The target is the large ribosomal subunit protein uL10 of Natranaerobius thermophilus: MKKTRQEKERMVEELTEKLSQAESAVLVDYRGLDVAQMNELRRQLGDSNVDFKVVKNTLTSIAAENAGIDEINQYLEGPVGIAFGYDDPVVPAKILNDFSKENEELEFKAAILGESVVGEEKVKNLAKLPSREELLGKVAGTFQAPIAGFAGACQGIIRKFVYAVDAVRQEKEDAS

The starting binder is an antibody Fv, numbered sequentially along each chain: VH: EVQLVQSGAEVKKPGASVKVSCKASGYTLTFGIMYWVRQAPGQGLEWIGEIGLPRGRPNFNEKFKSRATLTVDTSTSTAYLELSSLRSEDTAVYYCARKLVNDYWGQGTLVTVSS VL: DIQMTQSPSSLSASVGDRVTITCKASQNINKYLAWFQQKPGKAPKGLIYSASYLQSGVPSRFSGSGSGTDFTLTISSLQPEDFATYYCQQRYGRRSTFGQGTKVEIK

Backbone model:
């Protein structure tokens, strides 16, 4: 009990590191999921190297400030889980979206893309973009050409598109 | 134990540039925010800007945006502030600081700009 | 930019006094406020983060409160080592600002 400050500081530091290093992070409301559903969600995310953590909102707010993304504070209400993607920015959203089709209790709240925060609608749009592996599979089935270069270029275009849409939104907010 | 150790005092002429280093020990510069503050003689603290780690874009006080550059070298755990087109009013102690749960400050670097 | 206004600019107090310093933001900054202590010739020292949480090693006589636009630093019983200049800093978003400072002097 008397180690609460040290434990709290460690938890904040860990969250700050995850938020700083992730390519994307997706915030979800997991209310209504039972233990079996939650275990399955963790398994599916883990299979794709997506780190999932149920978080305390007060600690996450401090970590978000420390990572320079305190805009997520408006979404830190009620139960929050965060899926951290360190490689492909669309993978966390795709897995969560697919899971939510069979488990309607899971709902999107927001996502962090680089240094930008986007709301539920844009997260759903992100989930609809092809992953790198999906692009690679489609190219292999259609063209039979050298595939790695094409898939890499497509993924780069998707990444740039997501960042460009967010940058345009940011400019409109700053201008108004 | 986290420590931030800054480079030594500098004397510069107007129009020159200065690059202040801030080396971290006891922790790596791989996440969180490093920020820079200056204090002119007899004055209060003035925030210059900050950089998110490891890959964040720097953000600046508008006053410095055109003249300041913030960088981090993660292999040496060293952050840098470069300020160009120096004027006499840039004479100040320059501090680096680390924002996490606790704030850690470098010892300060006096930059004197005189003609 | 968010302006931070500290009150008072300076004050004189005796050892054992309760000291209150206020900081007012020009817009809502939620709880994203820090307090710092600075002694002459020294780097600032962090006291409070997120408006009310003590930083490590800070004596319990220091406390912070407030949210939104109005914030307070309180020293419950002033000690000789507490004579210093105190600054607030807003950390809302990616562009921070400091208050102008409050000098606490021995009476």
């Amino acid at each position: 009990m008397k180690k609460t400050r040290q434990e709290k500081e460690r938890m904040v530091e860990e969250l700050t590191e995850k938020l700083s290093q992730a390519e994307s992070a997706v915030l979800v409301d997991y209310r209504g999921l039972d233990v079996a559903q939650m275990n399955e969600l963790r398994r599916q995310l883990g299979d794709s190297n997506v780190d999932f953590k149920v978080v305390k909102n007060t600690l996450t707010s401090i970590a978000a400030e420390n990572a320079g993304i305190d805009e997520i504070n408006q979404y830190l209400e009620g139960p929050v889980g965060i899926a951290f993607g360190y490689d492909d920015p669309v993978v966390p959203a795709k897995i969560l979206n697919d899971f939510s089709k069979e488990n309607e209790e899971l709902e999107f709240k927001a996502a962090i893309l680089g240094e930008s925060v986007v709301g539920e609608e844009k997260v759903k749009n992100l989930a609809k973009l092809p992953s790198r592996e999906e692009l690679l599979g489609k190219v292999a089935g259609t063209f039979q050409a050298p595939i790695a270069g094409f898939a890499g270029a497509c993924q780069g275009i998707i990444r740039k598109f997501v960042y460009a849409v967010d940058a345009v939104r940011q400019e409109k907010e700053d201008a108004s | 134990e986290v420590q931030l150790v800054q480079s030594g005092a500098e004397v510069k002429k107007p129009g020159a540039s200065v690059k202040v280093s801030c080396k971290a020990s006891g922790y790596t510069l791989t996440f969180g925010i490093m920020y820079w503050v200056r204090q002119a003689p007899g004055q209060g603290l003035e925030w210059i800007g900050e950089i998110g780690l490891p890959r964040g874009r720097p953000n600046f006080n508008e006053k410095f945006k055109s003249r300041a550059t913030l960088t981090v070298d993660t292999s040496t755990s060293t952050a840098y502030l470069e300020l160009s087109s120096l004027r006499s009013e840039d004479t100040a102690v320059y501090y680096c600081a680390r924002k996490l749960v606790n704030d850690y400050w470098g010892q300060g670097t006096l930059v004197t700009v005189s003609s | 930019d968010i302006q931070m206004t500290q009150s008072p600019s300076s004050l004189s107090a005796s050892v054992g006094d309760r000291v209150t310093i206020t900081c007012k933001a020009s817009q809502n900054i939620n709880k994203y406020l820090a307090w710092f202590q600075q002694k002459p010739g020294k780097a600032p020292k962090g006291l409070i983060y997120s408006a009310s949480y003590l930083q490590s090693g800070v004596p319990s006589r220091f406390s912070g409160s407030g949210s939104g636009t109005d914030f307070t630093l309180t020293i419950s019983s002033l000690q000789p080592e507490d004579f210093a200049t105190y600054y607030c800093q807003q950390r809302y978003g990616r562009r921070s600002t400091f208050g102008q400072g409050t000098k606490v002097e021995i009476k």

The site is mostly helical and rich in acidic residues. VH covers the target's Glu9 to Glu23 stretch, reaches Glu115, and shares the Ser61 to Asp70 region with VL. All structures and binding effects here come from computer prediction, not from the bench. Each round mutates the working design, the best one so far.

## Round 1: VH 54

Does VH proline 54 to leucine give the target a stronger partner? Prediction: no, a much weaker one.

Pro54, in CDR-H2, rests against the target's Ser20 and Gln21. With leucine, no reliable binding pose emerges, perhaps because the loop needs proline's compact, rigid ring.

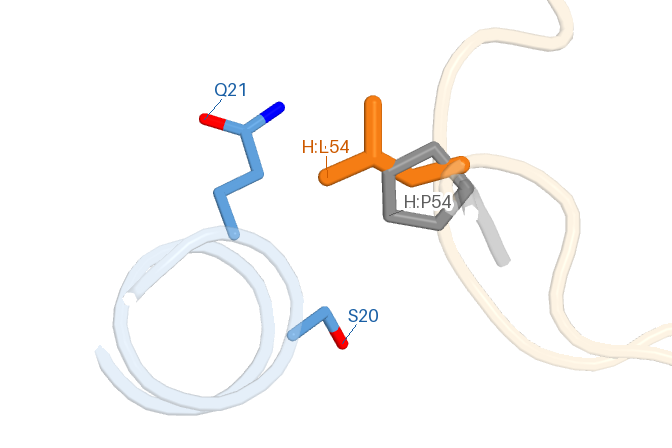
VH proline 54 to leucine, overlaid on the earlier pose near Ser20 and Gln21, with the old side chain gray, the new one orange and target residues blue. Each close-up shows one of several predicted models, with close polar atoms joined by dashes; the description keeps to bonds found in a majority of the models.

## Round 2: VH 31

Is VH phenylalanine 31 to threonine affinity-enhancing, affinity-reducing or neutral? Prediction: strongly affinity-reducing.

Phe31, in CDR-H1, lies across the target's Glu13, Thr16 and Glu17. Threonine is probably too small to cover that helical surface, and the complex becomes uncertain.

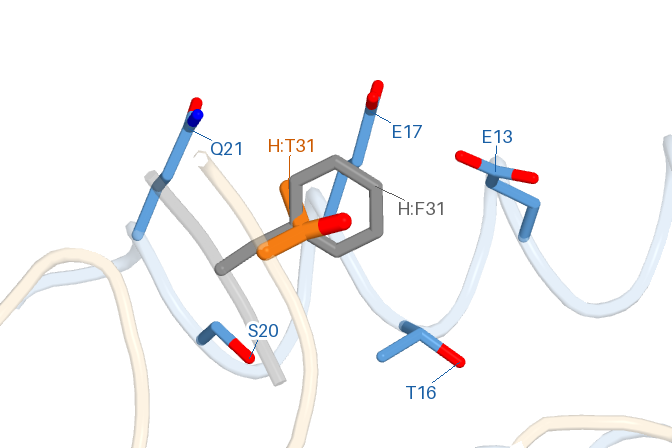
VH phenylalanine 31 to threonine, near Glu13, Thr16 and Glu17.

## Round 3: VH 58

How does VH proline 58 to alanine alter recognition? Prediction: recognition improves.

Neither residue makes steady target contact, so the effect is probably indirect, through a more flexible CDR-H2. VH Arg55 trades its bonds to the target's Gln21 and Glu23 for packing on Gly114 and Glu115, while VH Arg57 swaps a backbone hydrogen bond to Glu115 for packing. Ala58 joins the working design.

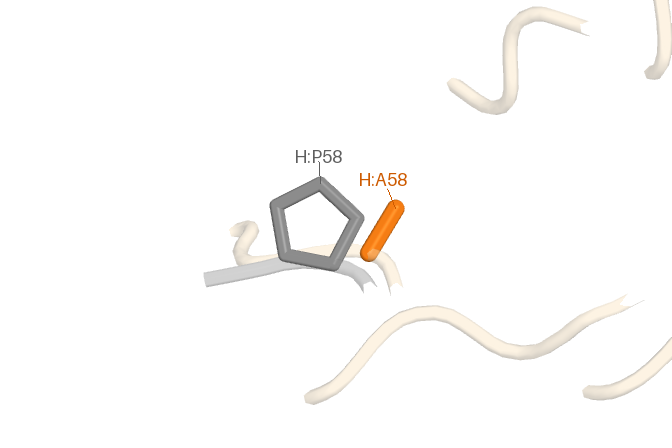
VH proline 58 to alanine, with no target residue close enough to draw.

## Round 4: VH 100 and VL 32

What's the binding outcome of VH leucine 100 to serine plus VL tyrosine 32 to arginine? Prediction: a large reduction.

Leu100 only grazes the target's Glu13 and Asn66, while Tyr32 packs against Glu65 and Asp70 and hydrogen-bonds to the Asp70 backbone. The double mutant has no dependable pose, and neither change can be singled out.

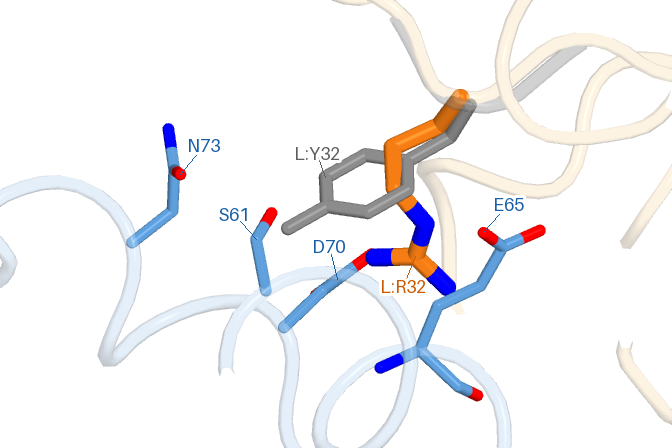
VL tyrosine 32 to arginine, overlaid on the earlier pose near Ser61, Glu65 and Asp70.

## Round 5: VH 57 and 99

Does VH arginine 57 to lysine with VH lysine 99 to tyrosine make a stronger partner? Prediction: no, a far weaker one.

Arg57 forms a salt bridge with the target's Glu115, and Lys99 hydrogen-bonds to the Glu65 backbone. The variant finds no convincing pose; disturbing either link could be the cause.

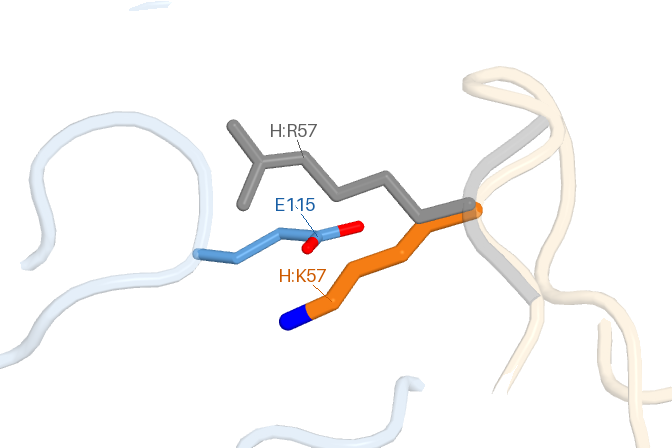
VH arginine 57 to lysine, overlaid on the earlier pose near Glu115.

## Round 6: VH 31 and VL 49

How should we classify VH phenylalanine 31 to glutamine plus VL tyrosine 49 to phenylalanine? Prediction: strongly affinity-reducing.

The pair removes the ring covering the target's Glu13, Thr16 and Glu17, and the hydroxyl of a framework tyrosine beside Ile62. The pose becomes unreliable. Round 2 makes the missing ring a suspect, without proving it.

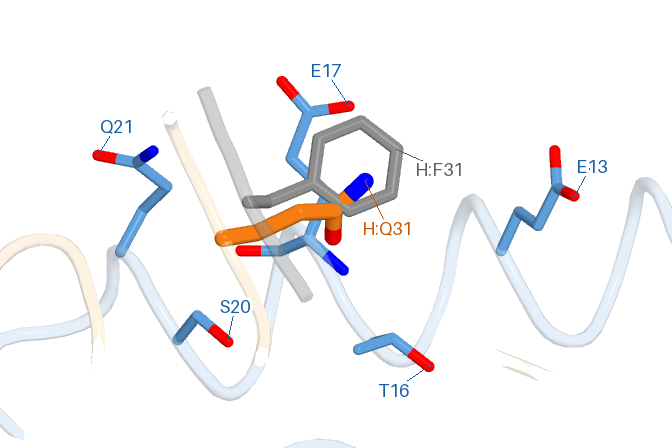
VH phenylalanine 31 to glutamine, near Glu13, Thr16 and Glu17.

## Round 7: VL 32

How does VL tyrosine 32 to arginine alone affect recognition? Prediction: recognition worsens.

Arginine gains a salt bridge to the target's Asp70 and hydrogen bonds to Ser61 and Asn73. However, tyrosine's packing and backbone bond at Asp70 disappear, as does VL Ser50's bond to Glu65. Complementary charge apparently isn't enough here.

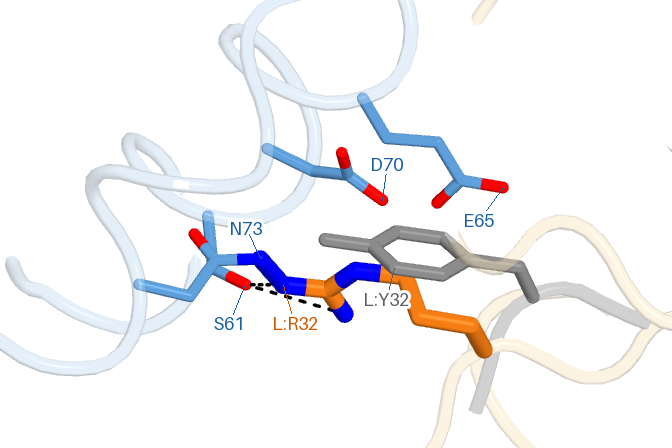
VL tyrosine 32 to arginine, near Ser61, Glu65, Asp70 and Asn73.

## Round 8: VL 31

What does VL lysine 31 to aspartate do to binding? Prediction: a large reduction.

Lys31, in CDR-L1, has no steady target contact, yet the variant cannot be placed with confidence. Contacts don't explain this, though a new negative charge may be repelled by the acidic site.

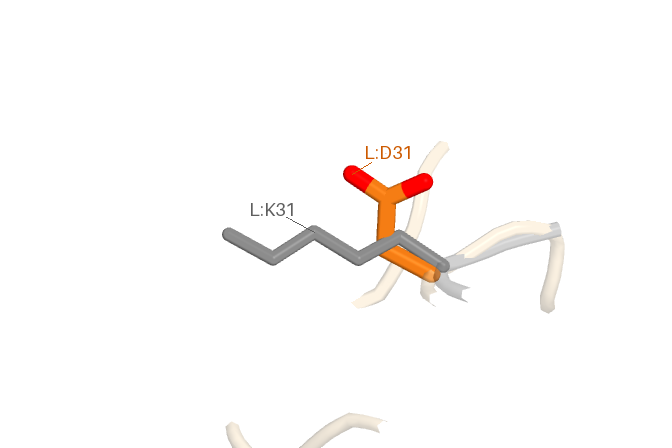
VL lysine 31 to aspartate, overlaid on the earlier pose with no target residue close enough to draw.

## Round 9: VH 52 and VL 32

Does VH glycine 52 to valine with VL tyrosine 32 to arginine make a stronger partner? Prediction: yes, a much stronger one.

Val52 packs against the target's Gly68, where glycine made no steady contact. Arg32 now bridges to both Glu65 and Asp70 and hydrogen-bonds to Ser61. In VH, Arg55 and Lys99 gain salt bridges to Glu23 and Glu65, and Arg57 bonds to the Gly68 backbone, although VL Ser50, Gly93 and Arg94 lose contacts.

Since Arg32 alone did worse, valine may seat the binder in a way that suits arginine. Valine is untested alone, and both mutations carry forward.

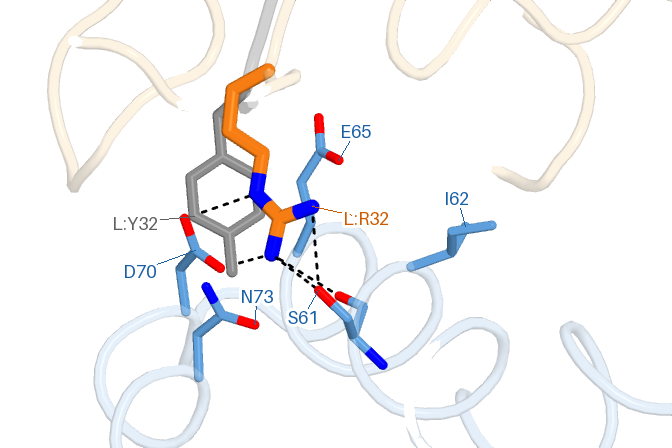
VL tyrosine 32 to arginine, near Ser61, Ile62, Glu65, Asp70 and Asn73.

## Round 10: VH 57

Is VH arginine 57 to tyrosine affinity-enhancing, affinity-reducing or neutral? Prediction: strongly affinity-reducing.

Arg57 links the target's Gly68 backbone and Glu115 side chain. Uncharged tyrosine cannot supply that salt bridge, which may be why no trustworthy pose appears.

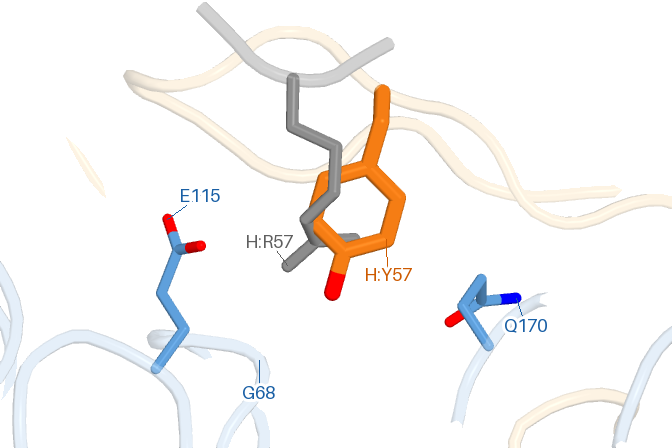
VH arginine 57 to tyrosine, near Gly68 and Glu115.

## Round 11: VL 54

How does VL leucine 54 to tryptophan alter recognition? Prediction: recognition is essentially unchanged.

This CDR-L2 position keeps its backbone hydrogen bond to the target's Arg5, and tryptophan adds packing there. Elsewhere, VH Arg55 loses its Glu23 bridge and VL Arg91 its Glu65 packing, possibly offsetting the addition. Leucine stays.

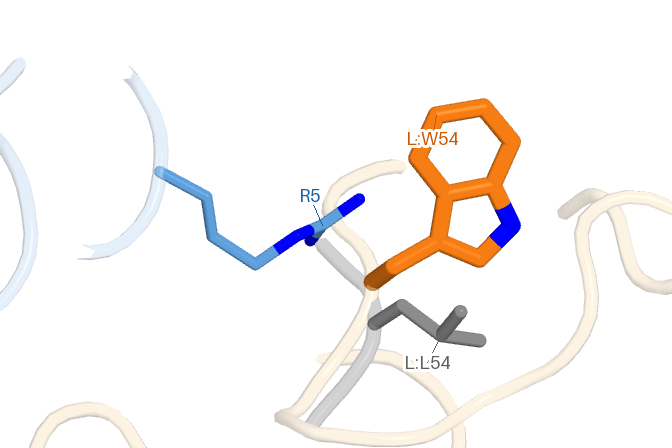
VL leucine 54 to tryptophan, near Arg5.

## Round 12: VH 57

What's the binding outcome of VH arginine 57 to lysine alone? Prediction: a large reduction.

Lysine still touches the target's Glu115 but loses the salt bridge and the Gly68 bond. VH Gly32's bond to Ser20 is among other losses, though VH Asn102 gains one to Glu9. Arginine's longer reach and branched tip seem to matter beyond its charge.

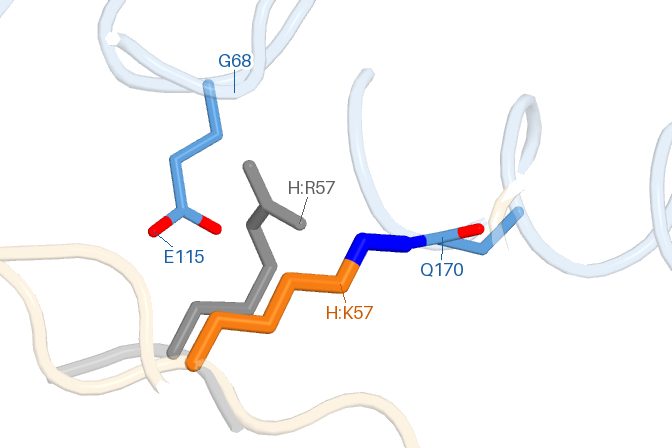
VH arginine 57 to lysine, near Gly68 and Glu115.

## Round 13: VH 32 and VL 32

Does VH glycine 32 to phenylalanine with VL arginine 32 to glutamine make a stronger partner? Prediction: no, a far weaker one.

Phenylalanine loses glycine's backbone bond to the target's Ser20 and merely brushes Asn66. Glutamine contacts only Asn73, giving up Ser61 and both salt bridges. Added bulk, lost charge or both could be responsible.

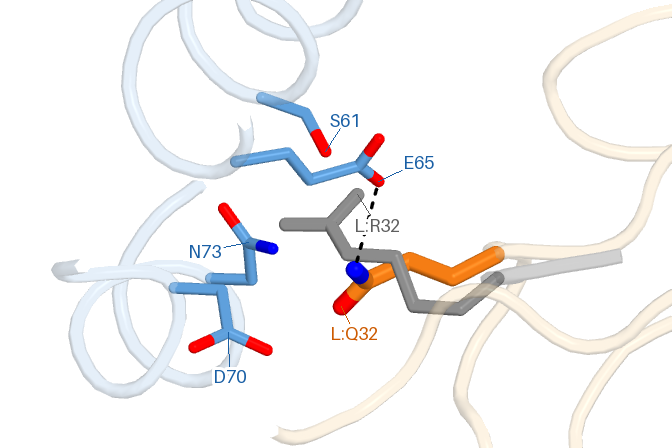
VL arginine 32 to glutamine, near Ser61, Glu65, Asp70 and Asn73, with the old binder laid onto the new pose.

## Round 14: VH 57 and 101

How should we classify VH arginine 57 to tyrosine plus VH valine 101 to histidine? Prediction: strongly affinity-reducing.

Arg57 holds the target's Gly68 and Glu115, while Val101, in CDR-H3, sits against Glu9 and Val12. No clear pose survives. Tyr57 did this alone, so we learn little about histidine.

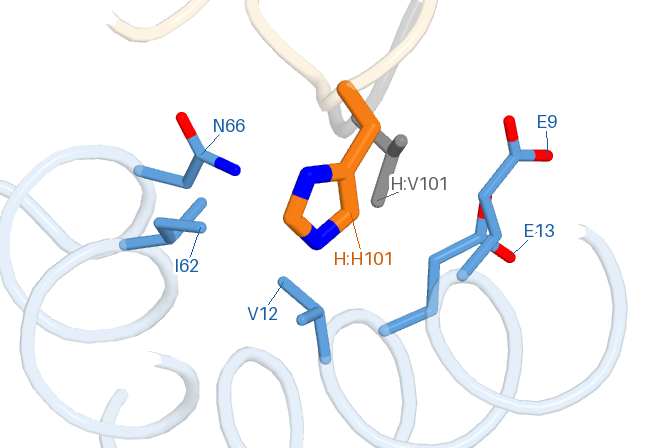
VH valine 101 to histidine, overlaid on the earlier pose near Glu9 and Val12.

## Round 15: VL 54

How does VL leucine 54 to aspartate affect recognition? Prediction: recognition is about the same.

The hydrogen bond to the target's Arg5 persists, with no new salt bridge. That bond uses the binder's backbone, which may explain why such different side chains are tolerated. Leucine stays.

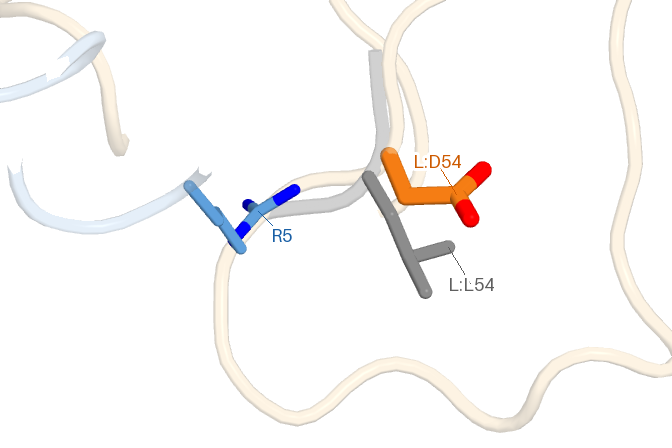
VL leucine 54 to aspartate, near Arg5.

## Round 16: VH 100

What does VH leucine 100 to serine alone do to binding? Prediction: an improvement.

Leucine's backbone bond to the target's Asn66 gives way to faint contact with Glu13 and Asn66, and VH Val52 leaves Gly68. However, VH Arg98 gains a salt bridge to Glu13, perhaps because serine makes room, and VH Arg55 bonds to the Ser20 backbone. Ser100 is kept.

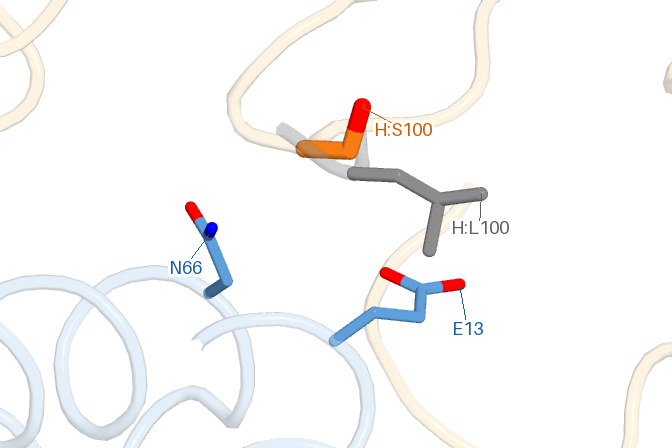
VH leucine 100 to serine, near Glu13 and Asn66.

## Round 17: VL 49

Does VL tyrosine 49 to phenylalanine make a stronger partner? Prediction: no, an equivalent one.

Both rings pack against the target's Ile62, so the hydroxyl looks dispensable. VL Arg32 gains packing on Asp70, while VH Arg55 and VL Gln55 lose bonds to Ser20 and Arg5, respectively. Tyrosine stays.

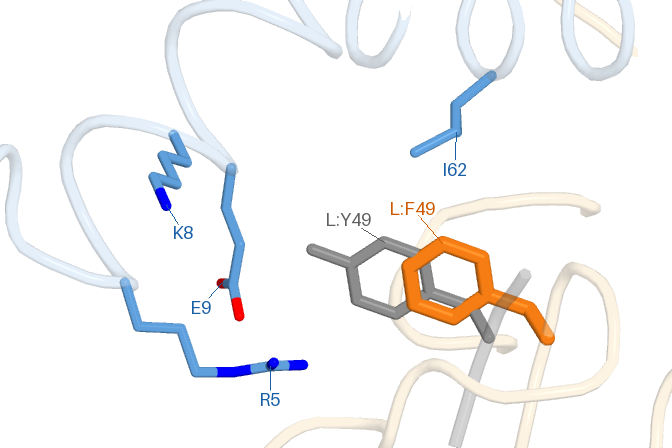
VL tyrosine 49 to phenylalanine, near Ile62.

## What the target wants

The best design, from round 16, carries VH Val52, Ala58 and Ser100 with VL Arg32. It has a confidently modelled interface and is predicted to bind far better than the start.

Its sequence is: VH: EVQLVQSGAEVKKPGASVKVSCKASGYTLTFGIMYWVRQAPGQGLEWIGEIVLPRGRANFNEKFKSRATLTVDTSTSTAYLELSSLRSEDTAVYYCARKSVNDYWGQGTLVTVSS VL: DIQMTQSPSSLSASVGDRVTITCKASQNINKRLAWFQQKPGKAPKGLIYSASYLQSGVPSRFSGSGSGTDFTLTISSLQPEDFATYYCQQRYGRRSTFGQGTKVEIK

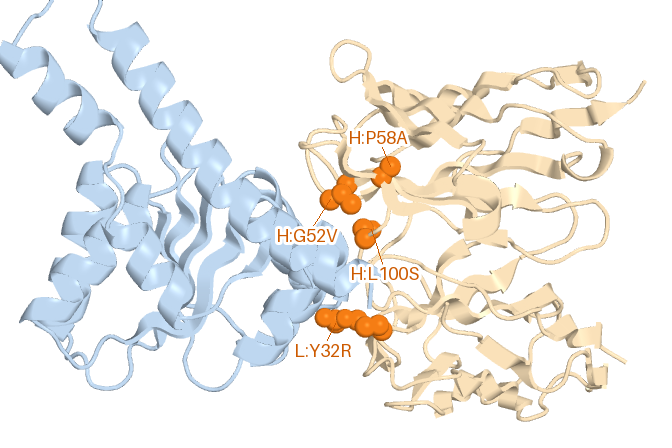
The final complex, with the target pale blue, the binder pale orange and the mutated side chains as orange spheres.

The predictions favor well-placed arginines against this acidic surface: VH Arg57 at the target's Glu115 and Gly68, and VL Arg32 at Glu65, Asp70 and Ser61. VH Arg98 and VL Arg94 add bridges to Glu13 and Glu71. Between these charges, the model favors close packing, with VH Phe31 across the Glu13 to Glu17 helix, VH Pro54 at Ser20, and an aromatic VL 49 against Ile62.

Small residues at VH 58 and 100 appear to help their neighbors engage, while VL 54 tolerates variety. The predictions argue against lysine or tyrosine at VH 57, leucine at VH 54, losing the VH 31 ring, and aspartate at VL 31.

Context matters too. VL Arg32 and VH Ser100 fare badly together in round 4, yet both belong to the best design once VH Val52 is present, so the predictions favor keeping those three as a set.